The binder, an antibody Fv, covered a surface of helices and loops on a CdiI immunity protein domain-containing protein from Streptomycetaceae. This surface combined leucine and phenylalanine side chains, scattered charges and a loop rich in small and polar residues.

Target sequence: MTPAYSSLTRALADALVDVAWFIDGADDEQMDPDDAVKALEGIGATLGRLSHDQRSELLGVLGAMAEAEGDAVRREFLSAFPGTSDFSMSDRLSREVQRQT

Starting Fv: VH: QITLKESGPTLVKPTQTLTLTCTFSGFPLKSKLLKISWIRQPPGKALEWLASIRSTDGKFYNPSLKSRLTVTKDTSKNQVVLTMTNMDPVDTATYYCARSFWYGFDYWGQGTLVTVSS VL: DIQMTQSPSSLSTSVGDRVTITCRASQDILYNLAWYQQKPGKAPKLLIYDGFVLQSGVASRFSGSGSGTDFTFTISSLQPEDVATYFCQQHLSNPLTFGQGTKLEIK

Folding the sequences together gives this model.
Amino acid sequence: MTPAYSSLTRALADALVDVAWFIDGADDEQMDPDDAVKALEGIGATLGRLSHDQRSELLGVLGAMAEAEGDAVRREFLSAFPGTSDFSMSDRLSREVQRQT
Amino acid sequence: QITLKESGPTLVKPTQTLTLTCTFSGFPLKSKLLKISWIRQPPGKALEWLASIRSTDGKFYNPSLKSRLTVTKDTSKNQVVLTMTNMDPVDTATYYCARSFWYGFDYWGQGTLVTVSS
Amino acid sequence: DIQMTQSPSSLSTSVGDRVTITCRASQDILYNLAWYQQKPGKAPKLLIYDGFVLQSGVASRFSGSGSGTDFTFTISSLQPEDVATYFCQQHLSNPLTFGQGTKLEIK
Repeated sequence: MTPAYSSLTRALADALVDVAWFIDGADDEQMDPDDAVKALEGIGATLGRLSHDQRSELLGVLGAMAEAEGDAVRREFLSAFPGTSDFSMSDRLSREVQRQT
Repeated sequence: QITLKESGPTLVKPTQTLTLTCTFSGFPLKSKLLKISWIRQPPGKALEWLASIRSTDGKFYNPSLKSRLTVTKDTSKNQVVLTMTNMDPVDTATYYCARSFWYGFDYWGQGTLVTVSS
Repeated sequence: DIQMTQSPSSLSTSVGDRVTITCRASQDILYNLAWYQQKPGKAPKLLIYDGFVLQSGVASRFSGSGSGTDFTFTISSLQPEDVATYFCQQHLSNPLTFGQGTKLEIK
């Protein structure tokens, strides 16, 4: 039996990470690789708009998730999530989406 | 455990083509978020990003150098290769390969100094 | 292209002093900024990403702040092993661009 989450933020972070993890691991028959990259970059762009306090809260939650994670590959994914630095929106689509919001 | 290492010639004559190989280990180039990038640093000067390649084979080039650069990968050998044409003495620099995931360049090779001289 | 301008270009101070280095972007980059340390003859080392987030394994005396166009890197109490060149890098858009660096020395 899974206990209730300690916070809404933790629950939403778990859900977001699970979706991102699925997209990152999806094979080409499950999801077009370019579409997968676009979706992951979209998550990064959204998280790039967090305030300092909101980002600090999320990073604290992700850090706790990574400490509890037994799988080394998923732990690496959690530890690097959520970044926008490599998603600095180097393609024009991401920049145009950001400017239109 | 995660390592990257640059290999290739250290001396190149003007007009020649430079080919550098980045060999990495300790991680697979599988995640769609991973990139391997080439960055150079002329002696005493700022770092300059040259090119990146994704695990999905997406390629990105510095527009100021794009006509001279090609980046390719061989995933089975854990290698990324940079080719830079028409070398000039101003291209003398330490050339690095580096990895990025979501955040900045978290692991770098030790770099290789390439001197372009007659 | 987004230009990154650092100041000062060099700084000489004493062990135990607070060190402050600034980085300015030519346009709004939100929090898309990283800070690196580079010792002579070595590759850069990532210290801070997303403007203020400390990379795993990096000492807590290092910190970053700011957003938009103006960013600050701070060493709360300078240690002898912190002698290096420090530089910023924006991650918002290609071409990825770096600041020119700040050489930090001990008096």

All structures and effects described here were predicted by computation and evaluated at the interface, not measured. Numbering is sequential along each chain. Binder residues carry the prefix VH or VL, and unprefixed residues belong to the target.

VL p.Ser93Gly left predicted binding essentially unchanged. This CDR-L3 serine only grazed Ser88 and Ser90, so little was apparently lost when glycine made no lasting contact. The starting Fv remained the incumbent.

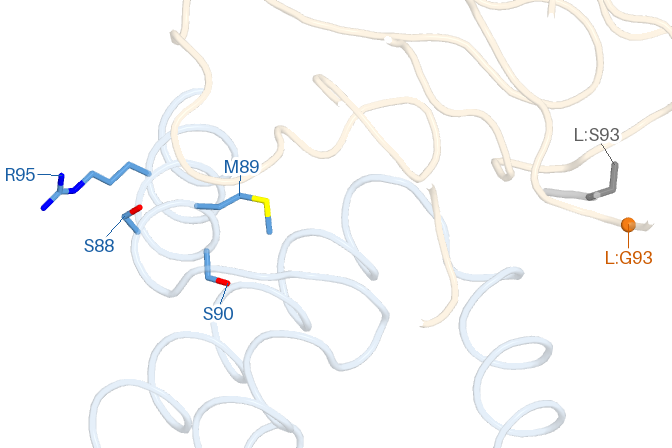
VL p.Ser93Gly, with the old side chain gray, the new residue orange and target residues including Ser88 and Ser90 blue. Only one of the repeated predictions is pictured each time, with dashes for its possible hydrogen bonds; only those that persist from model to model count as bonds in the text.

VL p.Asn32Ala + VL p.Leu92Phe + VL p.Ser93Leu gave similar predicted affinity and was not retained. The phenylalanine traded contact with Ser88 for Asp86, Met89 and a backbone hydrogen bond to Ser90. The new leucine met Ser90 and Leu93, while the alanine remained marginal. Added hydrophobic contact brought no evident net benefit.

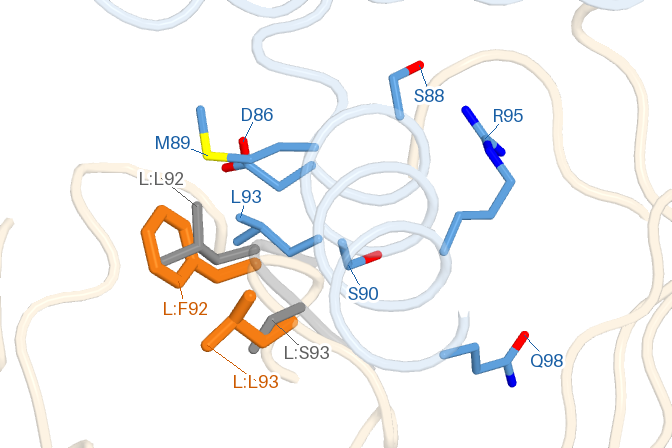
VL p.Leu92Phe + VL p.Ser93Leu beside Asp86, Met89, Ser90 and Leu93.

VH p.Leu33Ile + VH p.Phe101Pro + VL p.Asn94Tyr was predicted to be neutral, and the incumbent stood. In CDR-H1, isoleucine kept Leu40 but lost Phe77 and Phe87; in CDR-H3, proline kept Ala80 but lost Phe77. The tyrosine newly reached Asp91.

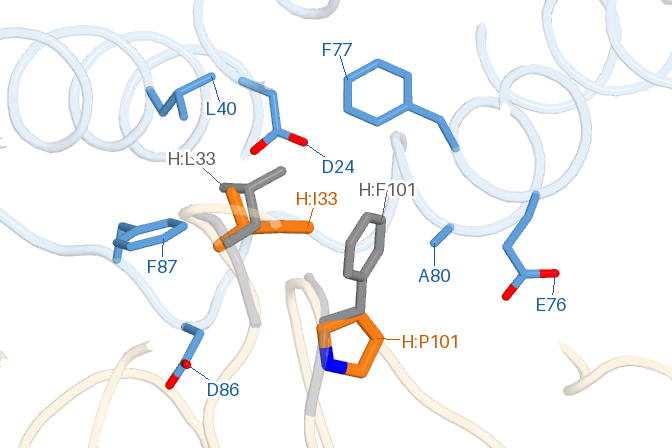
VH p.Leu33Ile + VH p.Phe101Pro near Leu40, Phe77, Ala80 and Phe87.

The framework change VL p.Tyr49Phe made no appreciable difference to predicted affinity and was dropped. Tyrosine had skimmed Leu59 and Ser79, whereas the ring without its hydroxyl lay against Ser85 in a shifted binding orientation.

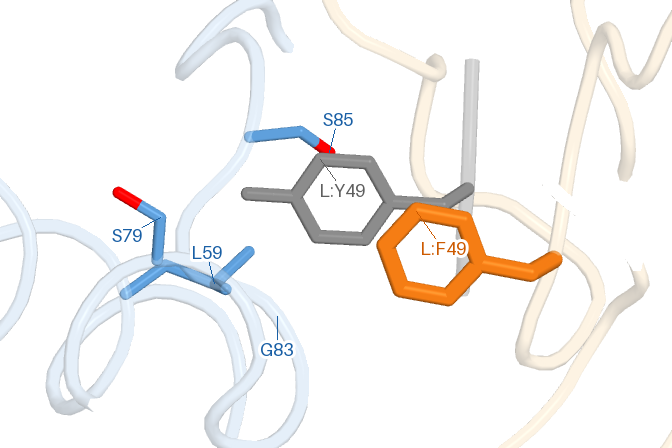
VL p.Tyr49Phe with Leu59, Ser79 and Ser85.

With VH p.Leu33Ile + VL p.Asn94Tyr, predicted binding roughly matched that of the incumbent, which stayed. Isoleucine again contacted only Leu40, and tyrosine, like asparagine, found no consistent partner. A differently branched aliphatic residue therefore seemed tolerable at VH position 33.

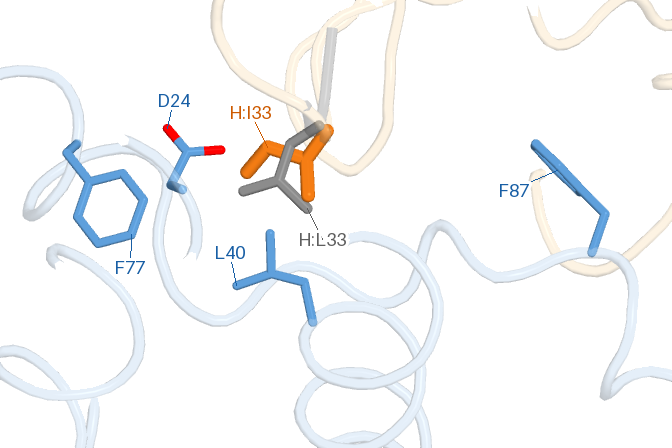
VH p.Leu33Ile facing Leu40, Phe77 and Phe87.

VH p.Trp102Gly + VL p.Tyr31Phe made predicted binding far stronger and became the incumbent. The CDR-H3 tryptophan had covered Gly44, Ala80 through Gly83, and Phe87, whereas glycine only brushed Ala80 and the adjoining loop. The CDR-L1 phenylalanine retained Ser51 and His52 without tyrosine's hydrogen bond. Because the Fv repositioned, removing the bulky indole may have allowed better seating, although neither change was tested alone.

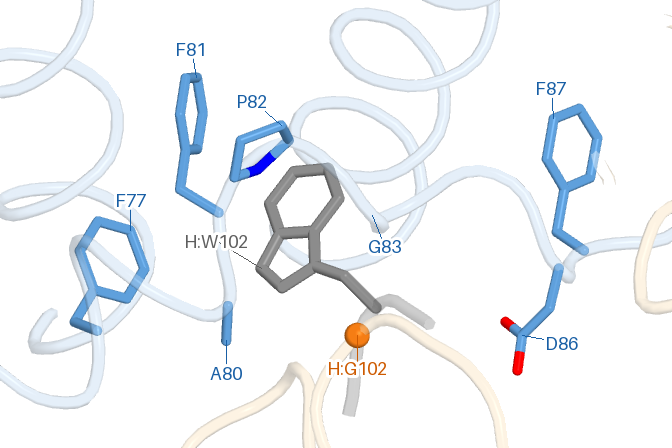
VH p.Trp102Gly against Ala80, Phe81, Pro82, Gly83 and Phe87.

VH p.Lys32His + VH p.Tyr103Trp + VL p.Asp28Leu was a far poorer predicted binder, and its complex could not be modelled reliably. The CDR-H1 lysine had hydrogen-bonded to the backbones of Asp24 and Ala26 while lying along Ala36, Val37 and Leu40. The tyrosine had bonded to the Gly83 backbone, and the aspartate had no regular partner. Histidine may have lacked lysine's reach, or tryptophan may have crowded the loop.

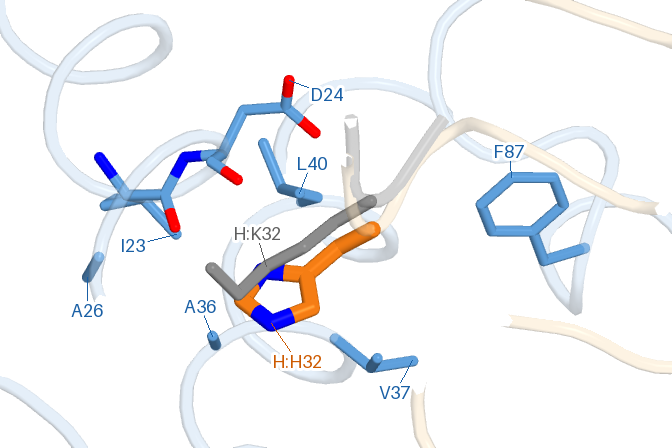
VH p.Lys32His near Asp24, Ala26, Ala36, Val37 and Leu40.

VH p.Lys32Glu + VH p.Lys35Tyr was predicted to destabilize the complex severely, leaving no dependable binding geometry. Glutamate could not donate the side-chain hydrogen bonds of VH Lys32 and may have been repelled by Asp24. Tyrosine could not reproduce the salt bridge from VH Lys35 to Asp86.

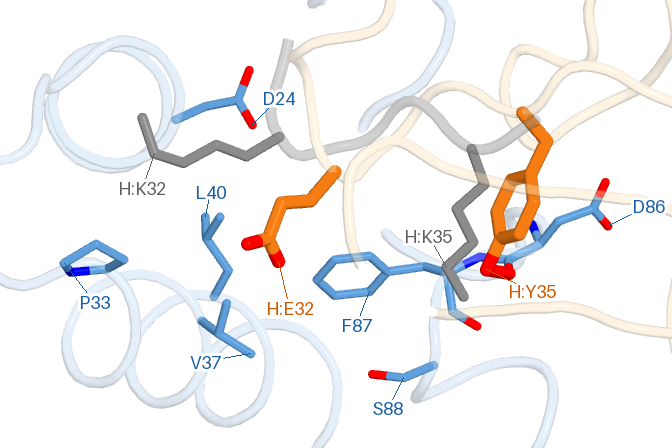
VH p.Lys32Glu + VH p.Lys35Tyr with Asp24, Val37, Asp86 and Phe87.

For VH p.Leu33Thr + VH p.Tyr103Leu, predicted affinity was lower. Threonine held Leu40 but not Phe77 or Ala80. Leucine preserved tyrosine's contact with Ala80 and Gly83 but had no hydroxyl to bond to the Gly83 backbone. The salt bridge from VH Lys35 to Asp86 also disappeared, and any of these losses could have contributed.

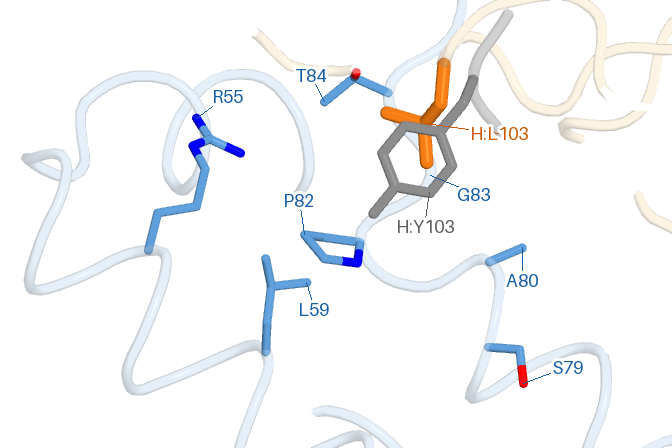
VH p.Tyr103Leu beside Ser79, Ala80, Pro82 and Gly83.

VH p.Lys32Tyr + VH p.Lys35His gave much weaker predicted binding. Tyrosine extended the first lysine's packing to Asp24 and Pro33 but lost its hydrogen bond to the Asp24 backbone. Histidine met Phe87 instead of pairing with Asp86. Aromatic contact apparently could not replace positive charge on this acidic surface.

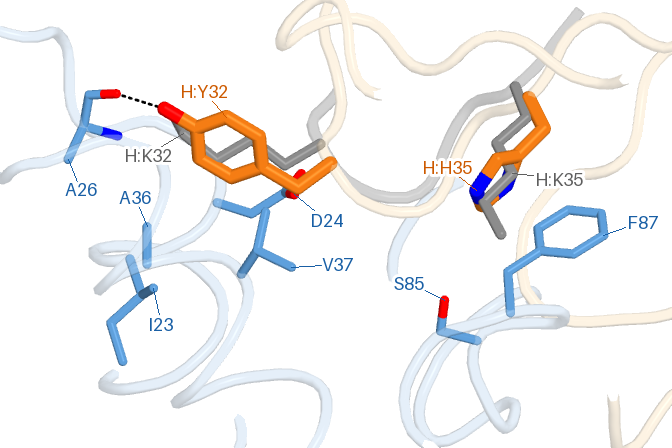
VH p.Lys32Tyr + VH p.Lys35His among Asp24, Ala26, Val37 and Phe87.

VL p.Leu30Phe had little effect on predicted affinity and was not kept. The CDR-L1 side chain moved its contact from Gly48 to Arg49, and gains in CDR-H2 accompanied a loss of packing between VL Asp50 and Arg55.

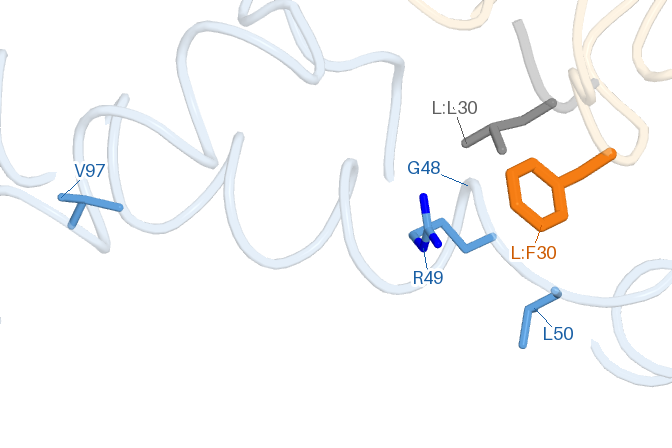
VL p.Leu30Phe next to Gly48 and Arg49.

VH p.Lys32Val + VH p.Thr56Phe + VL p.Asp50Ser was expected to reduce affinity sharply. The changes removed the lysine's hydrogen-bonding amine, enlarged a residue resting on Pro33 and eliminated the charge paired with Arg55. No trustworthy arrangement emerged to distinguish these possible causes.

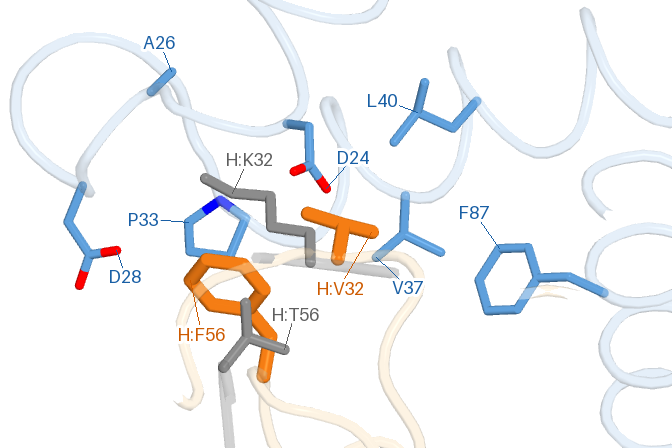
VH p.Lys32Val + VH p.Thr56Phe near Asp24, Ala26, Pro33 and Val37.

VH p.Leu33Gly alone lowered predicted affinity greatly and left the placement of the Fv uncertain. Leucine had nestled among Leu40, Phe77 and Ala80, so glycine probably left this hydrophobic patch uncovered and may also have loosened CDR-H1.

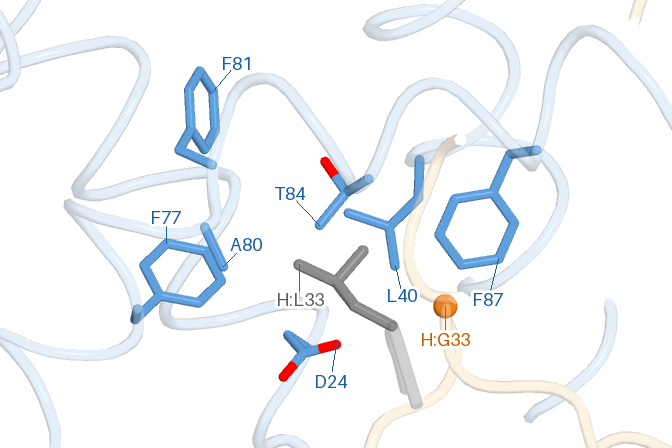
VH p.Leu33Gly opposite Leu40, Phe77, Ala80 and Phe81.

VH p.Gly102Thr + VL p.Leu30Trp produced a much poorer predicted binder. Threonine gained hydrogen bonds to the backbones of Ala80, Gly83 and Thr84, but the Fv shifted and CDR-H2 lost contact with Pro33 and Val37. Tryptophan scarcely reached Gly48, where leucine had rested. A side chain at VH position 102 may again have hindered seating, though the VL change could have shared responsibility.

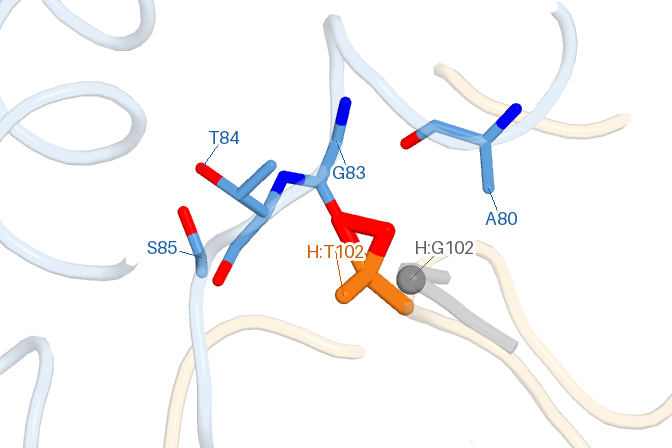
VH p.Gly102Thr alongside Ala80, Gly83, Thr84 and Ser85.

VL p.His91Tyr was expected to enhance affinity and joined the incumbent. Both rings made only glancing contact with Ser85 and Asp86. Elsewhere, VL Phe52 gained Ser56 and VL Asp50 lost packing against Arg55. These contacts did not clearly explain the gain.

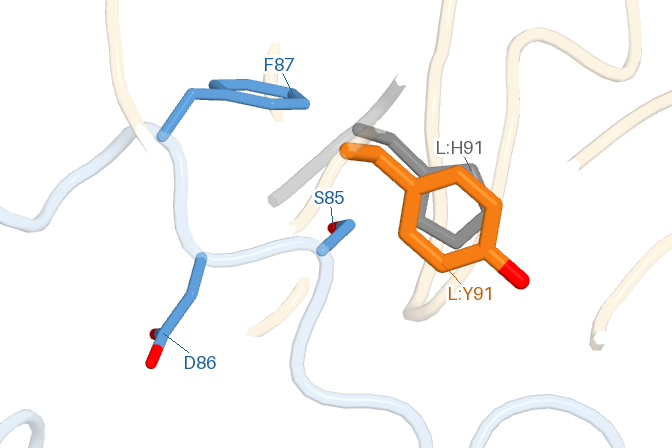
VL p.His91Tyr near Ser85, Asp86 and Phe87.

VH p.Leu29Phe + VL p.Leu30Gly + VL p.Asn94Leu was predicted to stabilize the complex and was carried forward. VL Leu94 offered Phe87 a more hydrophobic partner than asparagine had. Neither residue at VH position 29 steadily engaged the target, and glycine gave up Gly48. Meanwhile, VH Leu33 exchanged Ala80 for Phe81, VH Phe101 reached Phe77 and VH Lys35 paired with Glu41. No single change could be credited.

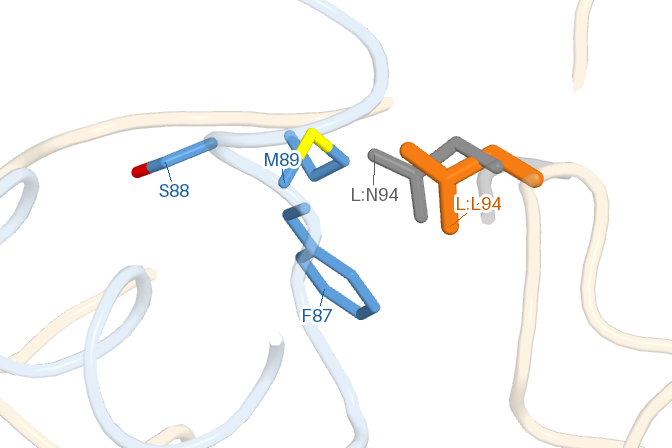
VL p.Asn94Leu beside Phe87, Ser88 and Met89.

With VH p.Arg99Ser + VH p.Phe101Arg + VL p.Phe31Glu, predicted binding was far weaker. Serine lost the salt bridge to Glu76, which the new arginine took over while abandoning Phe77. VH Leu33 also lost Phe77 and Phe81, and glutamate hydrogen-bonded to His52 but no longer contacted Arg55. The new polar interactions seemingly failed to offset the lost hydrophobic packing.

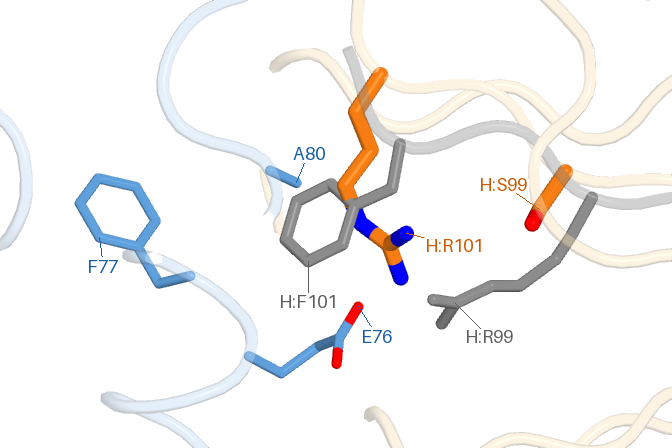
VH p.Arg99Ser + VH p.Phe101Arg with Glu76, Phe77 and Ala80.

The best design overall carried VH p.Leu29Phe + VH p.Trp102Gly + VL p.Leu30Gly + VL p.Tyr31Phe + VL p.His91Tyr + VL p.Asn94Leu. Its interface was modelled with confidence, and its predicted binding was far stronger than that of the starting Fv.

Final Fv: VH: QITLKESGPTLVKPTQTLTLTCTFSGFPFKSKLLKISWIRQPPGKALEWLASIRSTDGKFYNPSLKSRLTVTKDTSKNQVVLTMTNMDPVDTATYYCARSFGYGFDYWGQGTLVTVSS VL: DIQMTQSPSSLSTSVGDRVTITCRASQDIGFNLAWYQQKPGKAPKLLIYDGFVLQSGVASRFSGSGSGTDFTFTISSLQPEDVATYFCQQYLSLPLTFGQGTKLEIK

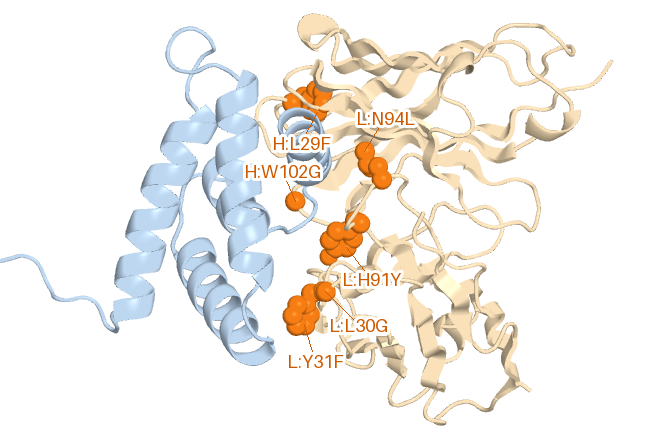
The whole final complex, with the target pale blue, the Fv pale orange and side chains differing from the start as orange spheres.

The predictions favored a CDR-H1 combining positive charge with hydrophobic packing: VH Lys32 bonding to Asp24 and Ala26, VH Lys35 pairing with an acidic residue, and an aliphatic side chain such as VH Leu33 against Leu40, Phe77 and Phe81. In CDR-H3, they favored VH Phe101 on Phe77, a hydrogen-bonding VH Tyr103 and a minimal VH Gly102, whose backbone ultimately bonded to Thr84 and Ser85. The preferred light chain placed VL Phe31 against His52 and Arg55, VL Tyr91 at Ser85 and VL Leu94 on Phe87. Salt bridges linked VH Arg54 to Glu41, VH Arg99 to Glu76 and VL Asp50 to Arg55.

The predictions disfavored designs that replaced VH Lys32 or VH Lys35, made VH position 33 small or polar, enlarged VH Gly102, or substituted charges for the contacting phenylalanines. Most of these preferences were inferred from combined changes, with only the cost of VH p.Leu33Gly and the benefit of VL p.His91Tyr shown in isolation. Overall, the models favored a close fit of CDR-H3 to the target loop, with hydrophobic and charged anchors intact, over simply adding contacts.